Q: What are the two sequences?

A: The target, a DUF6848 domain-containing protein from Deinococcus cellulosilyticus, is: MLKTTVIQINDDTNDTTHEFTFREPTTPVVSRYFSMAGKNLPKASHEFCNDTIVPEQKDQWLNVLQTKPGYAVQAANRMLDLLGYGAETKKIERPTGSNKESA

The starting nanobody is: QVQLQESGGGLVQAGGSLRLSCAASGTIWPNFNMGWYRQAPGKEREFVAAIIRQGTTYYADSVKGRFTISRDNAKNTVYLQMNSLKPEDTAVYYCAVLFTEDFMNVDRFYWGQGTQVTVSS

Folding the sequences together gives this model.
Amino acid sequence: MLKTTVIQINDDTNDTTHEFTFREPTTPVVSRYFSMAGKNLPKASHEFCNDTIVPEQKDQWLNVLQTKPGYAVQAANRMLDLLGYGAETKKIERPTGSNKESA
Amino acid sequence: QVQLQESGGGLVQAGGSLRLSCAASGTIWPNFNMGWYRQAPGKEREFVAAIIRQGTTYYADSVKGRFTISRDNAKNTVYLQMNSLKPEDTAVYYCAVLFTEDFMNVDRFYWGQGTQVTVSS
């Protein structure tokens, strides 16, 4: 069974939450990430995520990155932290004391 | 803020060994990936070795079989054992940590100040 990681991203601008599913990276993908990260961390992270995002979410993922390009860095780091553990942990990012309710 | 301090560099003869240490302080709470990079004069910084939280290690092809990365999580310290050193290994060696915070803060590599390794023939 392929291991996947679900990463939850809160879009505070639109008050929405996105869930993106990434496949477990292969050893070559991780090695390439580290080789590039020392030179260009944003690019290394974008390529890492592009190589691992499930195909059905790739367009949605790229669209989110147009407004929040830093999420690729966070997602790549989170996946490396969870490598070998599967999708046990979801991180929910909500501003403290800023729960908005629909009227 | 993360602070990184490298030590263990110096002058060594070709074929010799050195062990570098990198102590991390600040808010390094348990989810960290650490690595070593190096920069020779006039060259770009290049990857040497990394160890991720799970313990898996990764190496540049130029150092495989000669260098070993390890860590002591209780001391927040990463080590680089460098054996069979060559003049081509001469560089400033930098410790790096990729530190995860919440999504409100963008993750980044934190770099140490570097330690000089000089391998004479």

Numbering runs sequentially along each chain, with no antibody scheme. The structures and binding outcomes here are all predictions, with no experimental data behind them.

Q: Where does the nanobody sit?

A: On a largely helical surface. Binder F47, A50, I52 and Y58 gather around target F34, while binder N33 hydrogen-bonds to target N77 and D81. CDR3 lies against target L41, V73 and Q74, and the framework's E44 forms a salt bridge with target K39.

Q: With this as the parent sequence, what is the predicted outcome of N31→F/N33→K/R108→I for complex formation?

A: It is predicted to be disfavoured. The variant has no reliable placement on the target. In the parent, N33 in CDR1 bonds to target N77 and D81, whereas N31 and R108 contribute little. Losing those bonds may matter, but the edits cannot be separated.

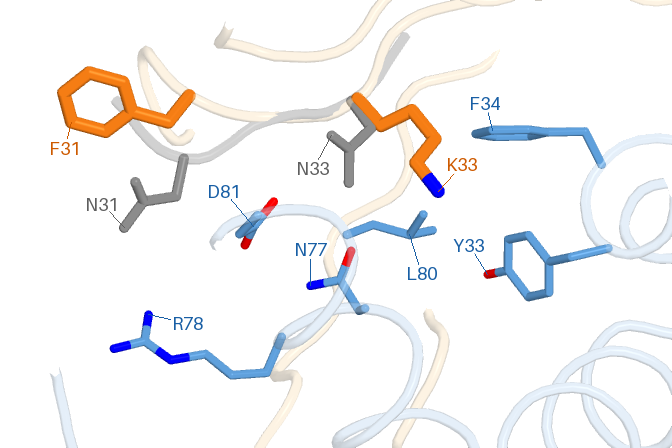
N33→K and N31→F, overlaid on the parent's pose near target N77 and D81, with old side chains gray, new ones orange and target residues blue. Throughout, dashed lines are the polar contacts of just the one model drawn; the discussion ignores those that don't recur across predictions.

Q: Is F32→N/N33→W/I52→T expected to be good or bad for binding?

A: Good, by prediction, and it becomes the parent sequence. The nanobody repositions. In CDR1, N32 gains a hydrogen bond to target N77, where phenylalanine had no stable contact. W33 gives up the bonds to target N77 and D81, lying against target Y33, F34 and A37 and bonding to that tyrosine. In CDR2, T52 leaves target F34 and L83 and only grazes L80 and D81. A large ring plausibly suits the aromatic patch, though no edit earns the credit alone.

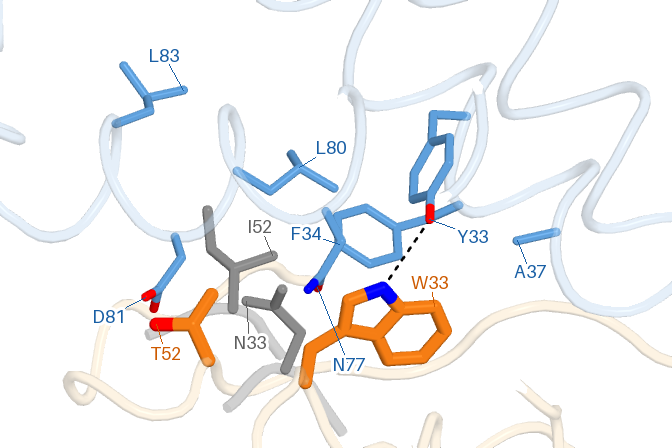
N33→W and I52→T among target Y33, F34, A37, L80 and D81.

Q: Is the Y58→K variant predicted to bind more strongly or more weakly than the parent sequence?

A: Much more weakly, in the prediction. The CDR2 tyrosine rests against target V30, F34 and L80; with lysine, no dependable complex emerges. A flexible, charged chain is probably a poor substitute for a ring on this hydrophobic patch.

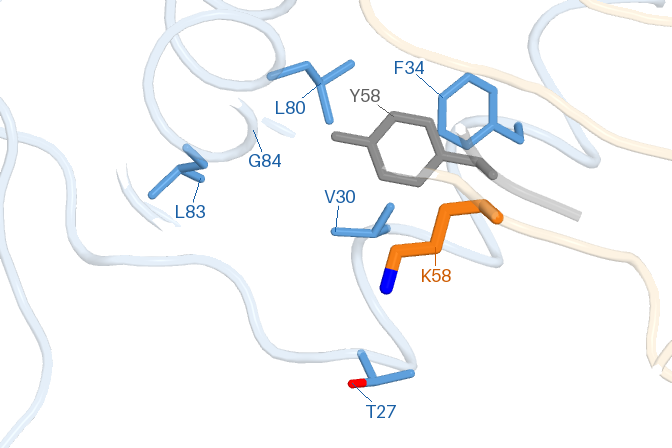
Y58→K beside target V30, F34 and L80.

Q: Do the predictions have complex formation favoured or disfavoured by Y58→R/N105→T/D107→E?

A: Strongly disfavoured. The binding arrangement becomes uncertain. In the parent, CDR3's N105 bonds to target Q74 and D107 touches target V73. Replacing the ring at binder 58 with a positive charge could suffice, as with lysine, but the other edits may contribute.

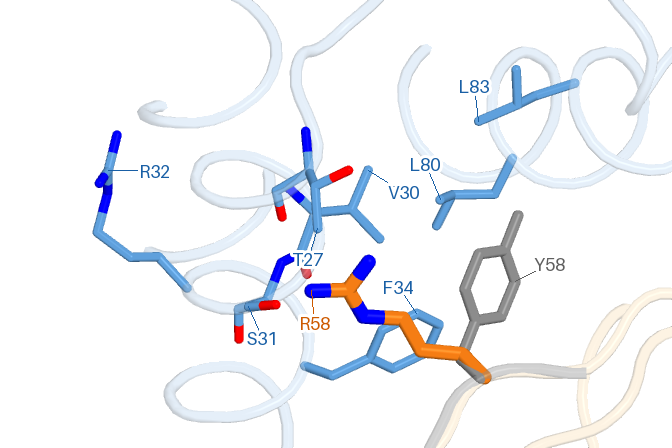
Y58→R, overlaid on the parent's pose near target V30, F34 and L80.

Q: How would you categorise the predicted effect of N32→D on affinity?

A: Affinity-neutral, as modelled. Aspartate resembles asparagine in shape and still accepts a hydrogen bond from target N77. The parent keeps N32.

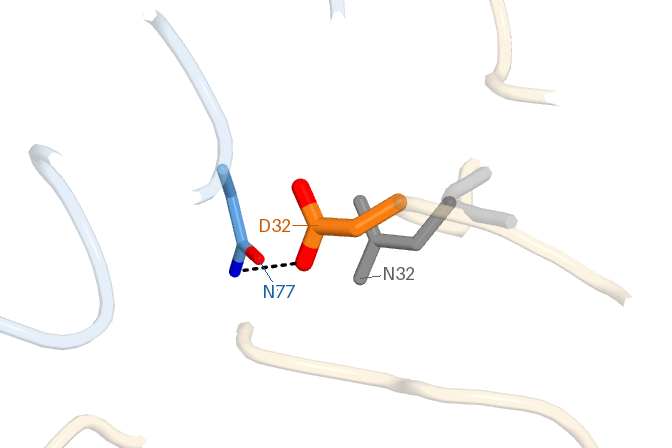
N32→D beside target N77.

Q: What is predicted for complex formation with A50→V/Y58→W/D102→I?

A: It is predicted to be disfavoured. In CDR2, V50 still meets target F34, while W58 keeps target V30 and F34 but loses L80. In CDR3, I102 newly touches target Q74. The binder moves, breaking the bonds from N32 to target N77 and from W33 to target Y33. Extra bulk around target F34 may be responsible, though no edit is isolated.

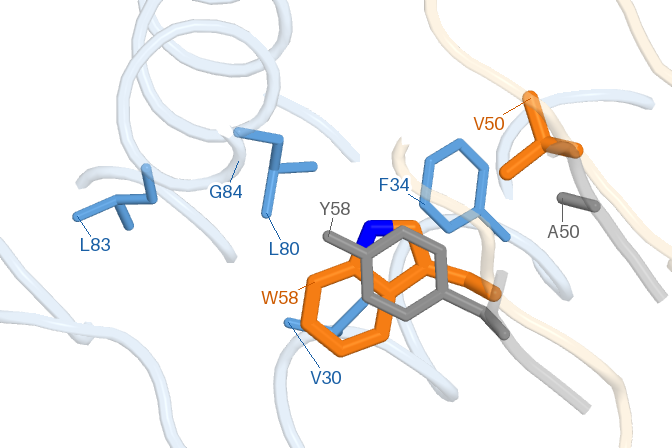
Y58→W and A50→V around target V30, F34 and L80.

Q: Is T56→G modelled as good or bad for binding?

A: Neither, as modelled, so T56 stays. This CDR2 threonine leans on target G84 in a loop, and glycine hardly reaches it. That contact seems to be worth little.

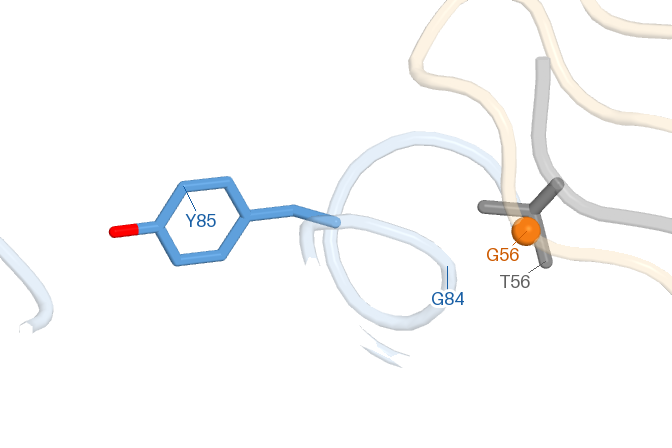
T56→G near target G84 and Y85.

Q: Should D107→W give a stronger or a weaker binder, by prediction?

A: A stronger predicted binder, and the new parent sequence. Aspartate at this CDR3 position touches only target V73; tryptophan covers L41 and P42 too. Binder T100 also gains contact with target N77. These three neighbours of W107 are nonpolar, so replacing a charge with a hydrophobic group is a likely benefit.

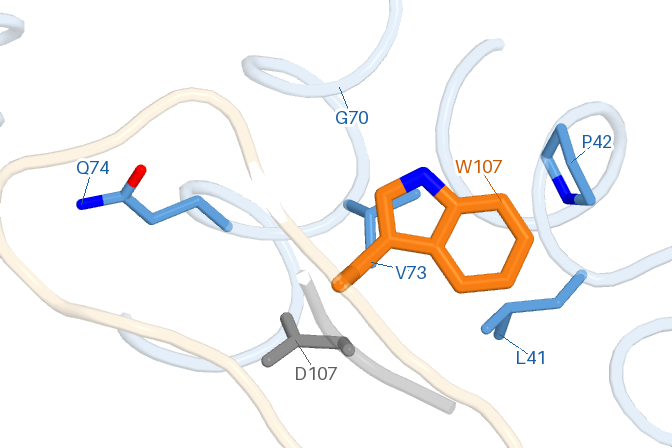
D107→W among target L41, P42 and V73.

Q: Is complex formation predicted to be favoured or disfavoured by L98→N?

A: Favoured, and the edit joins the parent sequence. Leucine in CDR3 merely touches target L41 and N77; asparagine keeps the former and hydrogen-bonds to the latter, probably a better match for that polar side chain. Binder N31 also gains a bond to the backbone of target Q74, T100 moves from target N77 to Q74, and F103 reaches target D12.

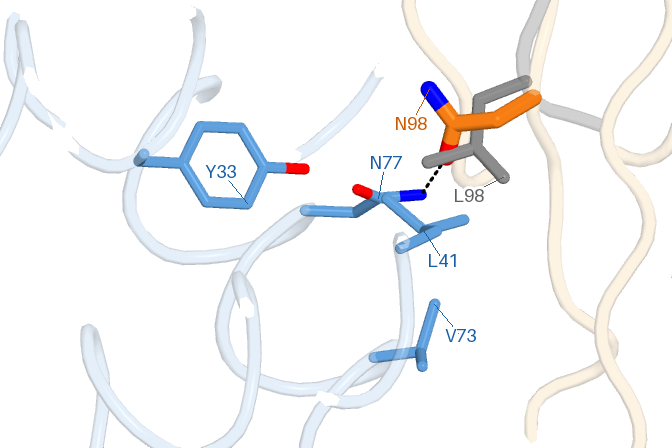
L98→N beside target L41 and N77.

Q: Which predicted affinity category fits Q54→R?

A: Affinity-neutral, by prediction, so Q54 remains. In CDR2, both residues lie against target D81 and Y85 and bond to D81 through their backbone. Arginine loses the side-chain bond to D81 but adds a backbone bond to Y85 and a salt bridge to target E88. The gains and loss may cancel.

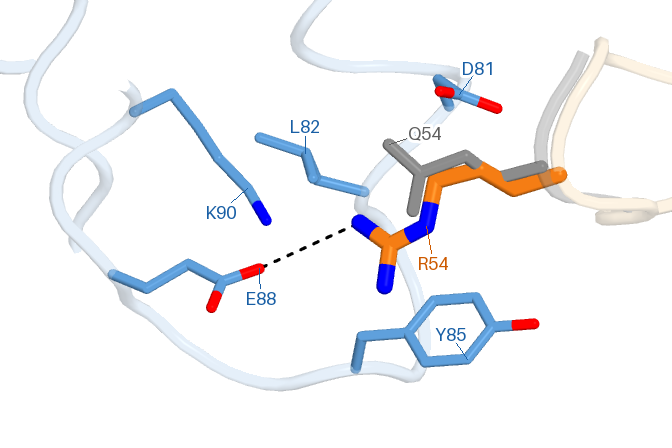
Q54→R near target D81, Y85 and E88.

Q: What do the predictions say about complex formation with N31→Q/N32→I/A50→V?

A: It is predicted to be heavily disfavoured. No trustworthy binding position is found. In the parent, N31 now bonds to target Q74 and N77 and rests against R78, N32 only brushes N77, and A50 meets target F34. Disturbing CDR1's bonds or crowding F34 could each explain it.

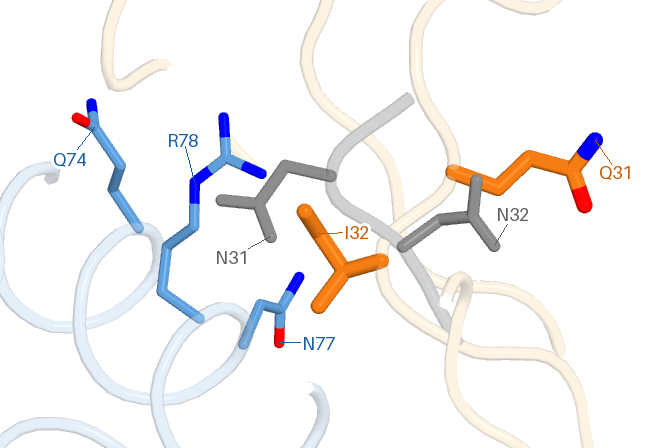
N31→Q and N32→I, overlaid on the parent's pose near target Q74, N77 and R78.

Q: Good or bad for predicted binding: T100→L?

A: Bad, in the prediction. The CDR3 threonine fits against target V73 and Q74, but leucine holds no lasting contact. The binder shifts, and N31, F103 and N105 lose contacts with target Q74, D12 and K68, respectively. The larger side chain may not fit against this helix.

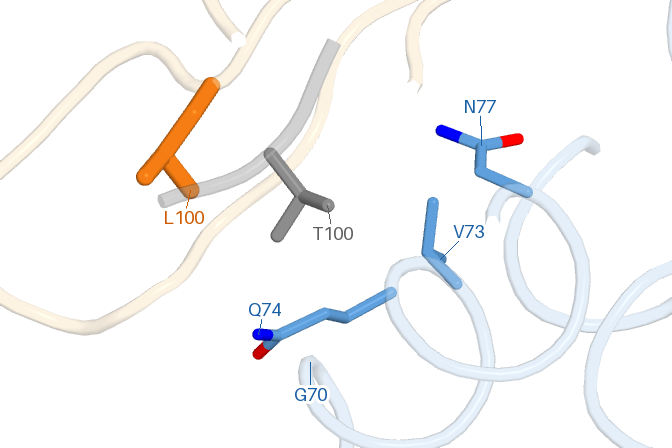
T100→L near target V73 and Q74.

Q: Is the N31→I variant expected to be a stronger or a weaker binder?

A: A weaker one, as computed. Asparagine bonds to the backbone of target Q74, uses its own backbone to bond to N77, and touches R78. Isoleucine keeps none of this, and the repositioned CDR3 loses several contacts. The amide, which isoleucine lacks, probably helps hold the arrangement together.

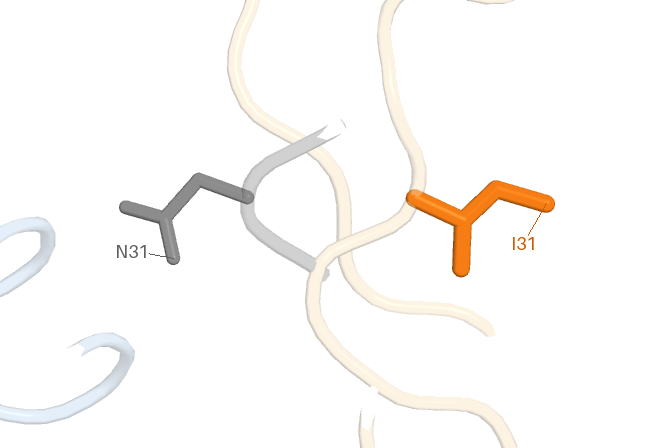
N31→I, with the parent overlaid on the variant's pose and no target residue near enough to draw.

Q: Does N31→I/Q54→G/F103→R favour or disfavour the modelled complex?

A: It disfavours it. I31 again loses touch with the target. G54 retains only backbone bonds, to target D81 and Y85, while R103 leaves the phenylalanine's place against target N10 and D12. N31→I is unfavourable by itself, so the other edits cannot be judged here.

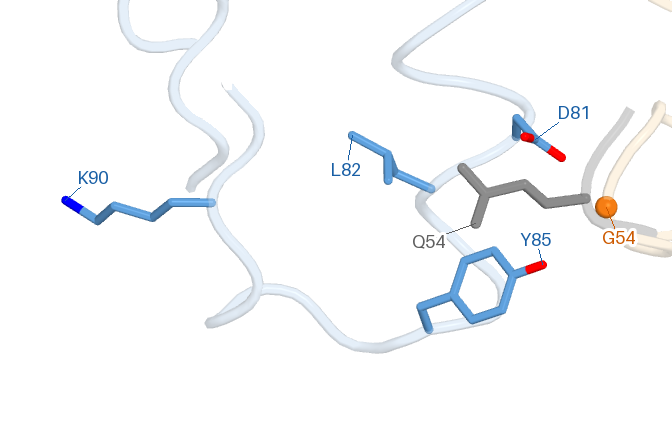
Q54→G beside target D81 and Y85.

Q: Is Y58→F predicted to be affinity-enhancing, affinity-reducing or affinity-neutral?

A: Affinity-neutral, as predicted, and the parent keeps Y58. Phenylalanine preserves the contacts with target V30, F34, L80 and L83, losing only the hydroxyl's bond to the L80 backbone. Together with the lysine result, this suggests the ring does the work.

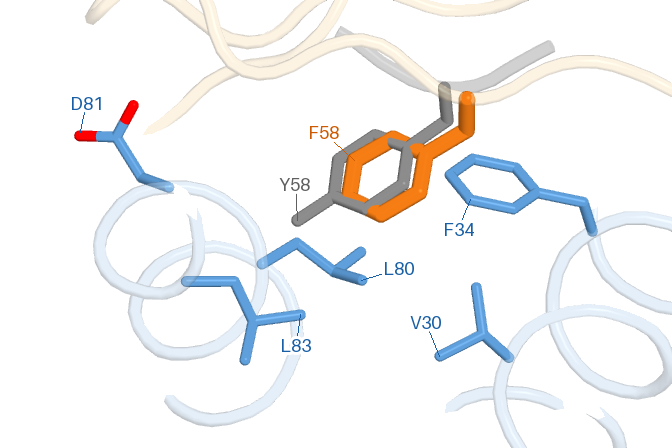
Y58→F among target V30, F34, L80 and L83.

Q: What is the expected outcome of W107→V for complex formation?

A: It is predicted to be essentially unaffected, so W107 stays. Valine keeps target V73 but loses L41 and P42, while the binder resettles with new contacts from N31 and N105. These may compensate, or tryptophan's earlier advantage may owe more to removing aspartate than to its size.

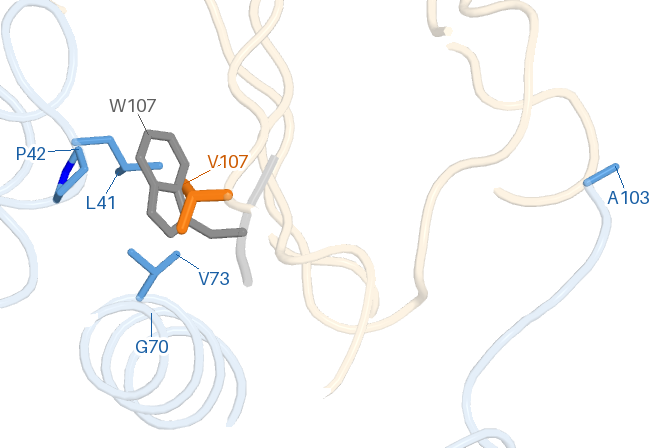
W107→V near target L41, P42 and V73.

Q: Does Y110→L look good or bad for binding in the predictions?

A: Neither, by prediction, and Y110 is retained. Neither residue at this CDR3 position engages the target consistently. The neighbouring F109 gains contact with target A37 and G38, without evident benefit.

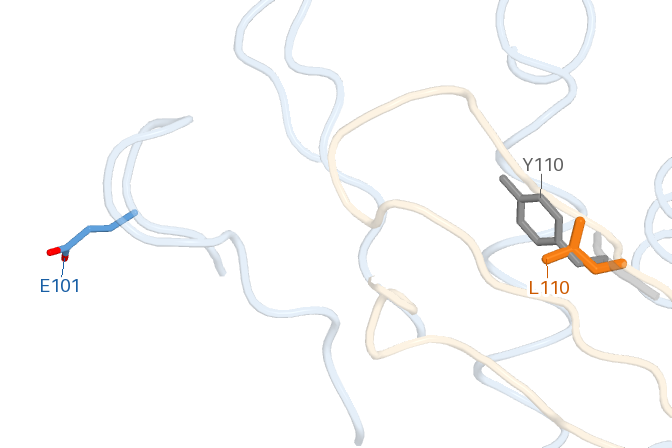
Y110→L near target E101.

Q: Is the Y110→R variant modelled as a stronger or a weaker binder than the parent sequence?

A: A far weaker one, as modelled. Arginine has no stable target contact either, so direct contacts do not explain this. The binder moves, with F103 losing target D12 and N105 losing target K68 and G70. Since leucine is tolerated, a hydrophobic residue here may support the shape of CDR3.

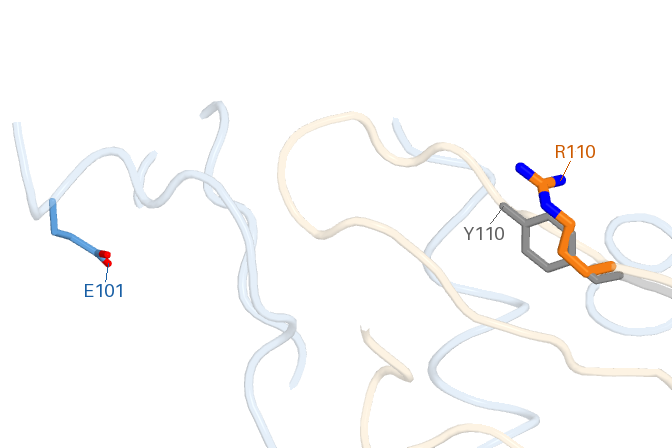
Y110→R near target E101.

Q: Is predicted complex formation favoured or disfavoured by T56→M?

A: Neither, and the parent is unchanged. Threonine, which now bonds to the backbone of target D81, gives way to methionine lying against D81 and L83. As with glycine, this position appears permissive.

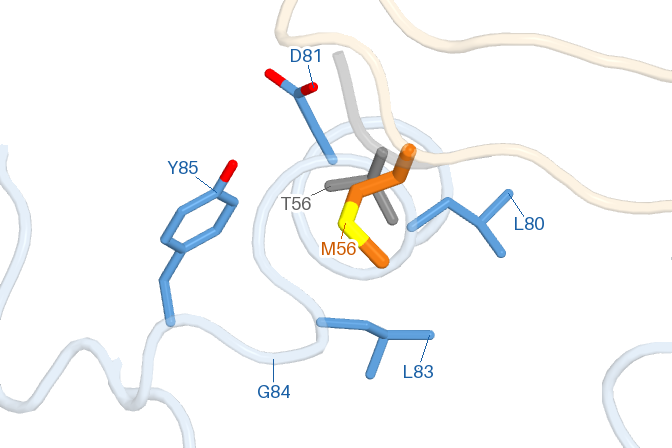
T56→M beside target D81 and L83.

Q: Which design comes out best overall?

A: The one carrying F32→N/N33→W/I52→T/L98→N/D107→W, predicted to bind far better than the start and with a confidently modelled interface: QVQLQESGGGLVQAGGSLRLSCAASGTIWPNNWMGWYRQAPGKEREFVAAITRQGTTYYADSVKGRFTISRDNAKNTVYLQMNSLKPEDTAVYYCAVNFTEDFMNVWRFYWGQGTQVTVSS

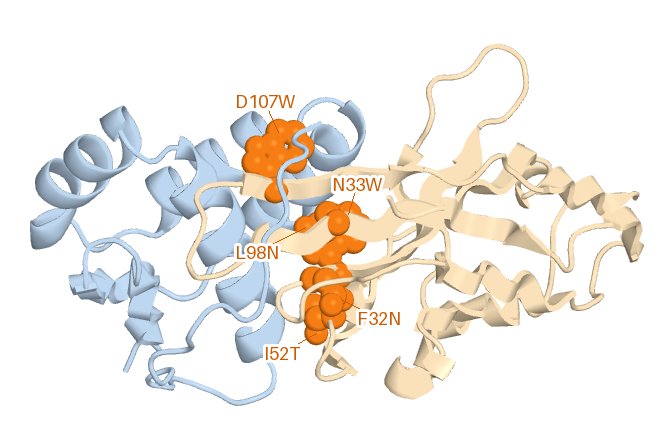
The final complex, with the target pale blue, the binder pale orange and the changed side chains as orange spheres.

Q: What does this target want from a binder?

A: The predictions favour aromatic cover around target F34. Binder 58 calls for tyrosine or phenylalanine against target V30, F34, L80 and L83. Binder W33 covers target Y33, F34 and A37, although it arrives with other edits and is never judged alone. At binder 107, they favour a nonpolar side chain beside target V73, with valine doing about as well as tryptophan.

Along the helix bearing target Q74 and N77, they favour compact polar residues: asparagine at binder 31 and 98, and threonine at 100. The framework contacts from binder Y37, E44, F47 and W111 persist, but go untested. Binder 32, 54 and 56 tolerate some change.

The predictions argue against a positive charge at binder 58 or 110, isoleucine at 31 and leucine at 100. Valine at binder 50 appears only in unfavourable combinations, so its own effect remains uncertain.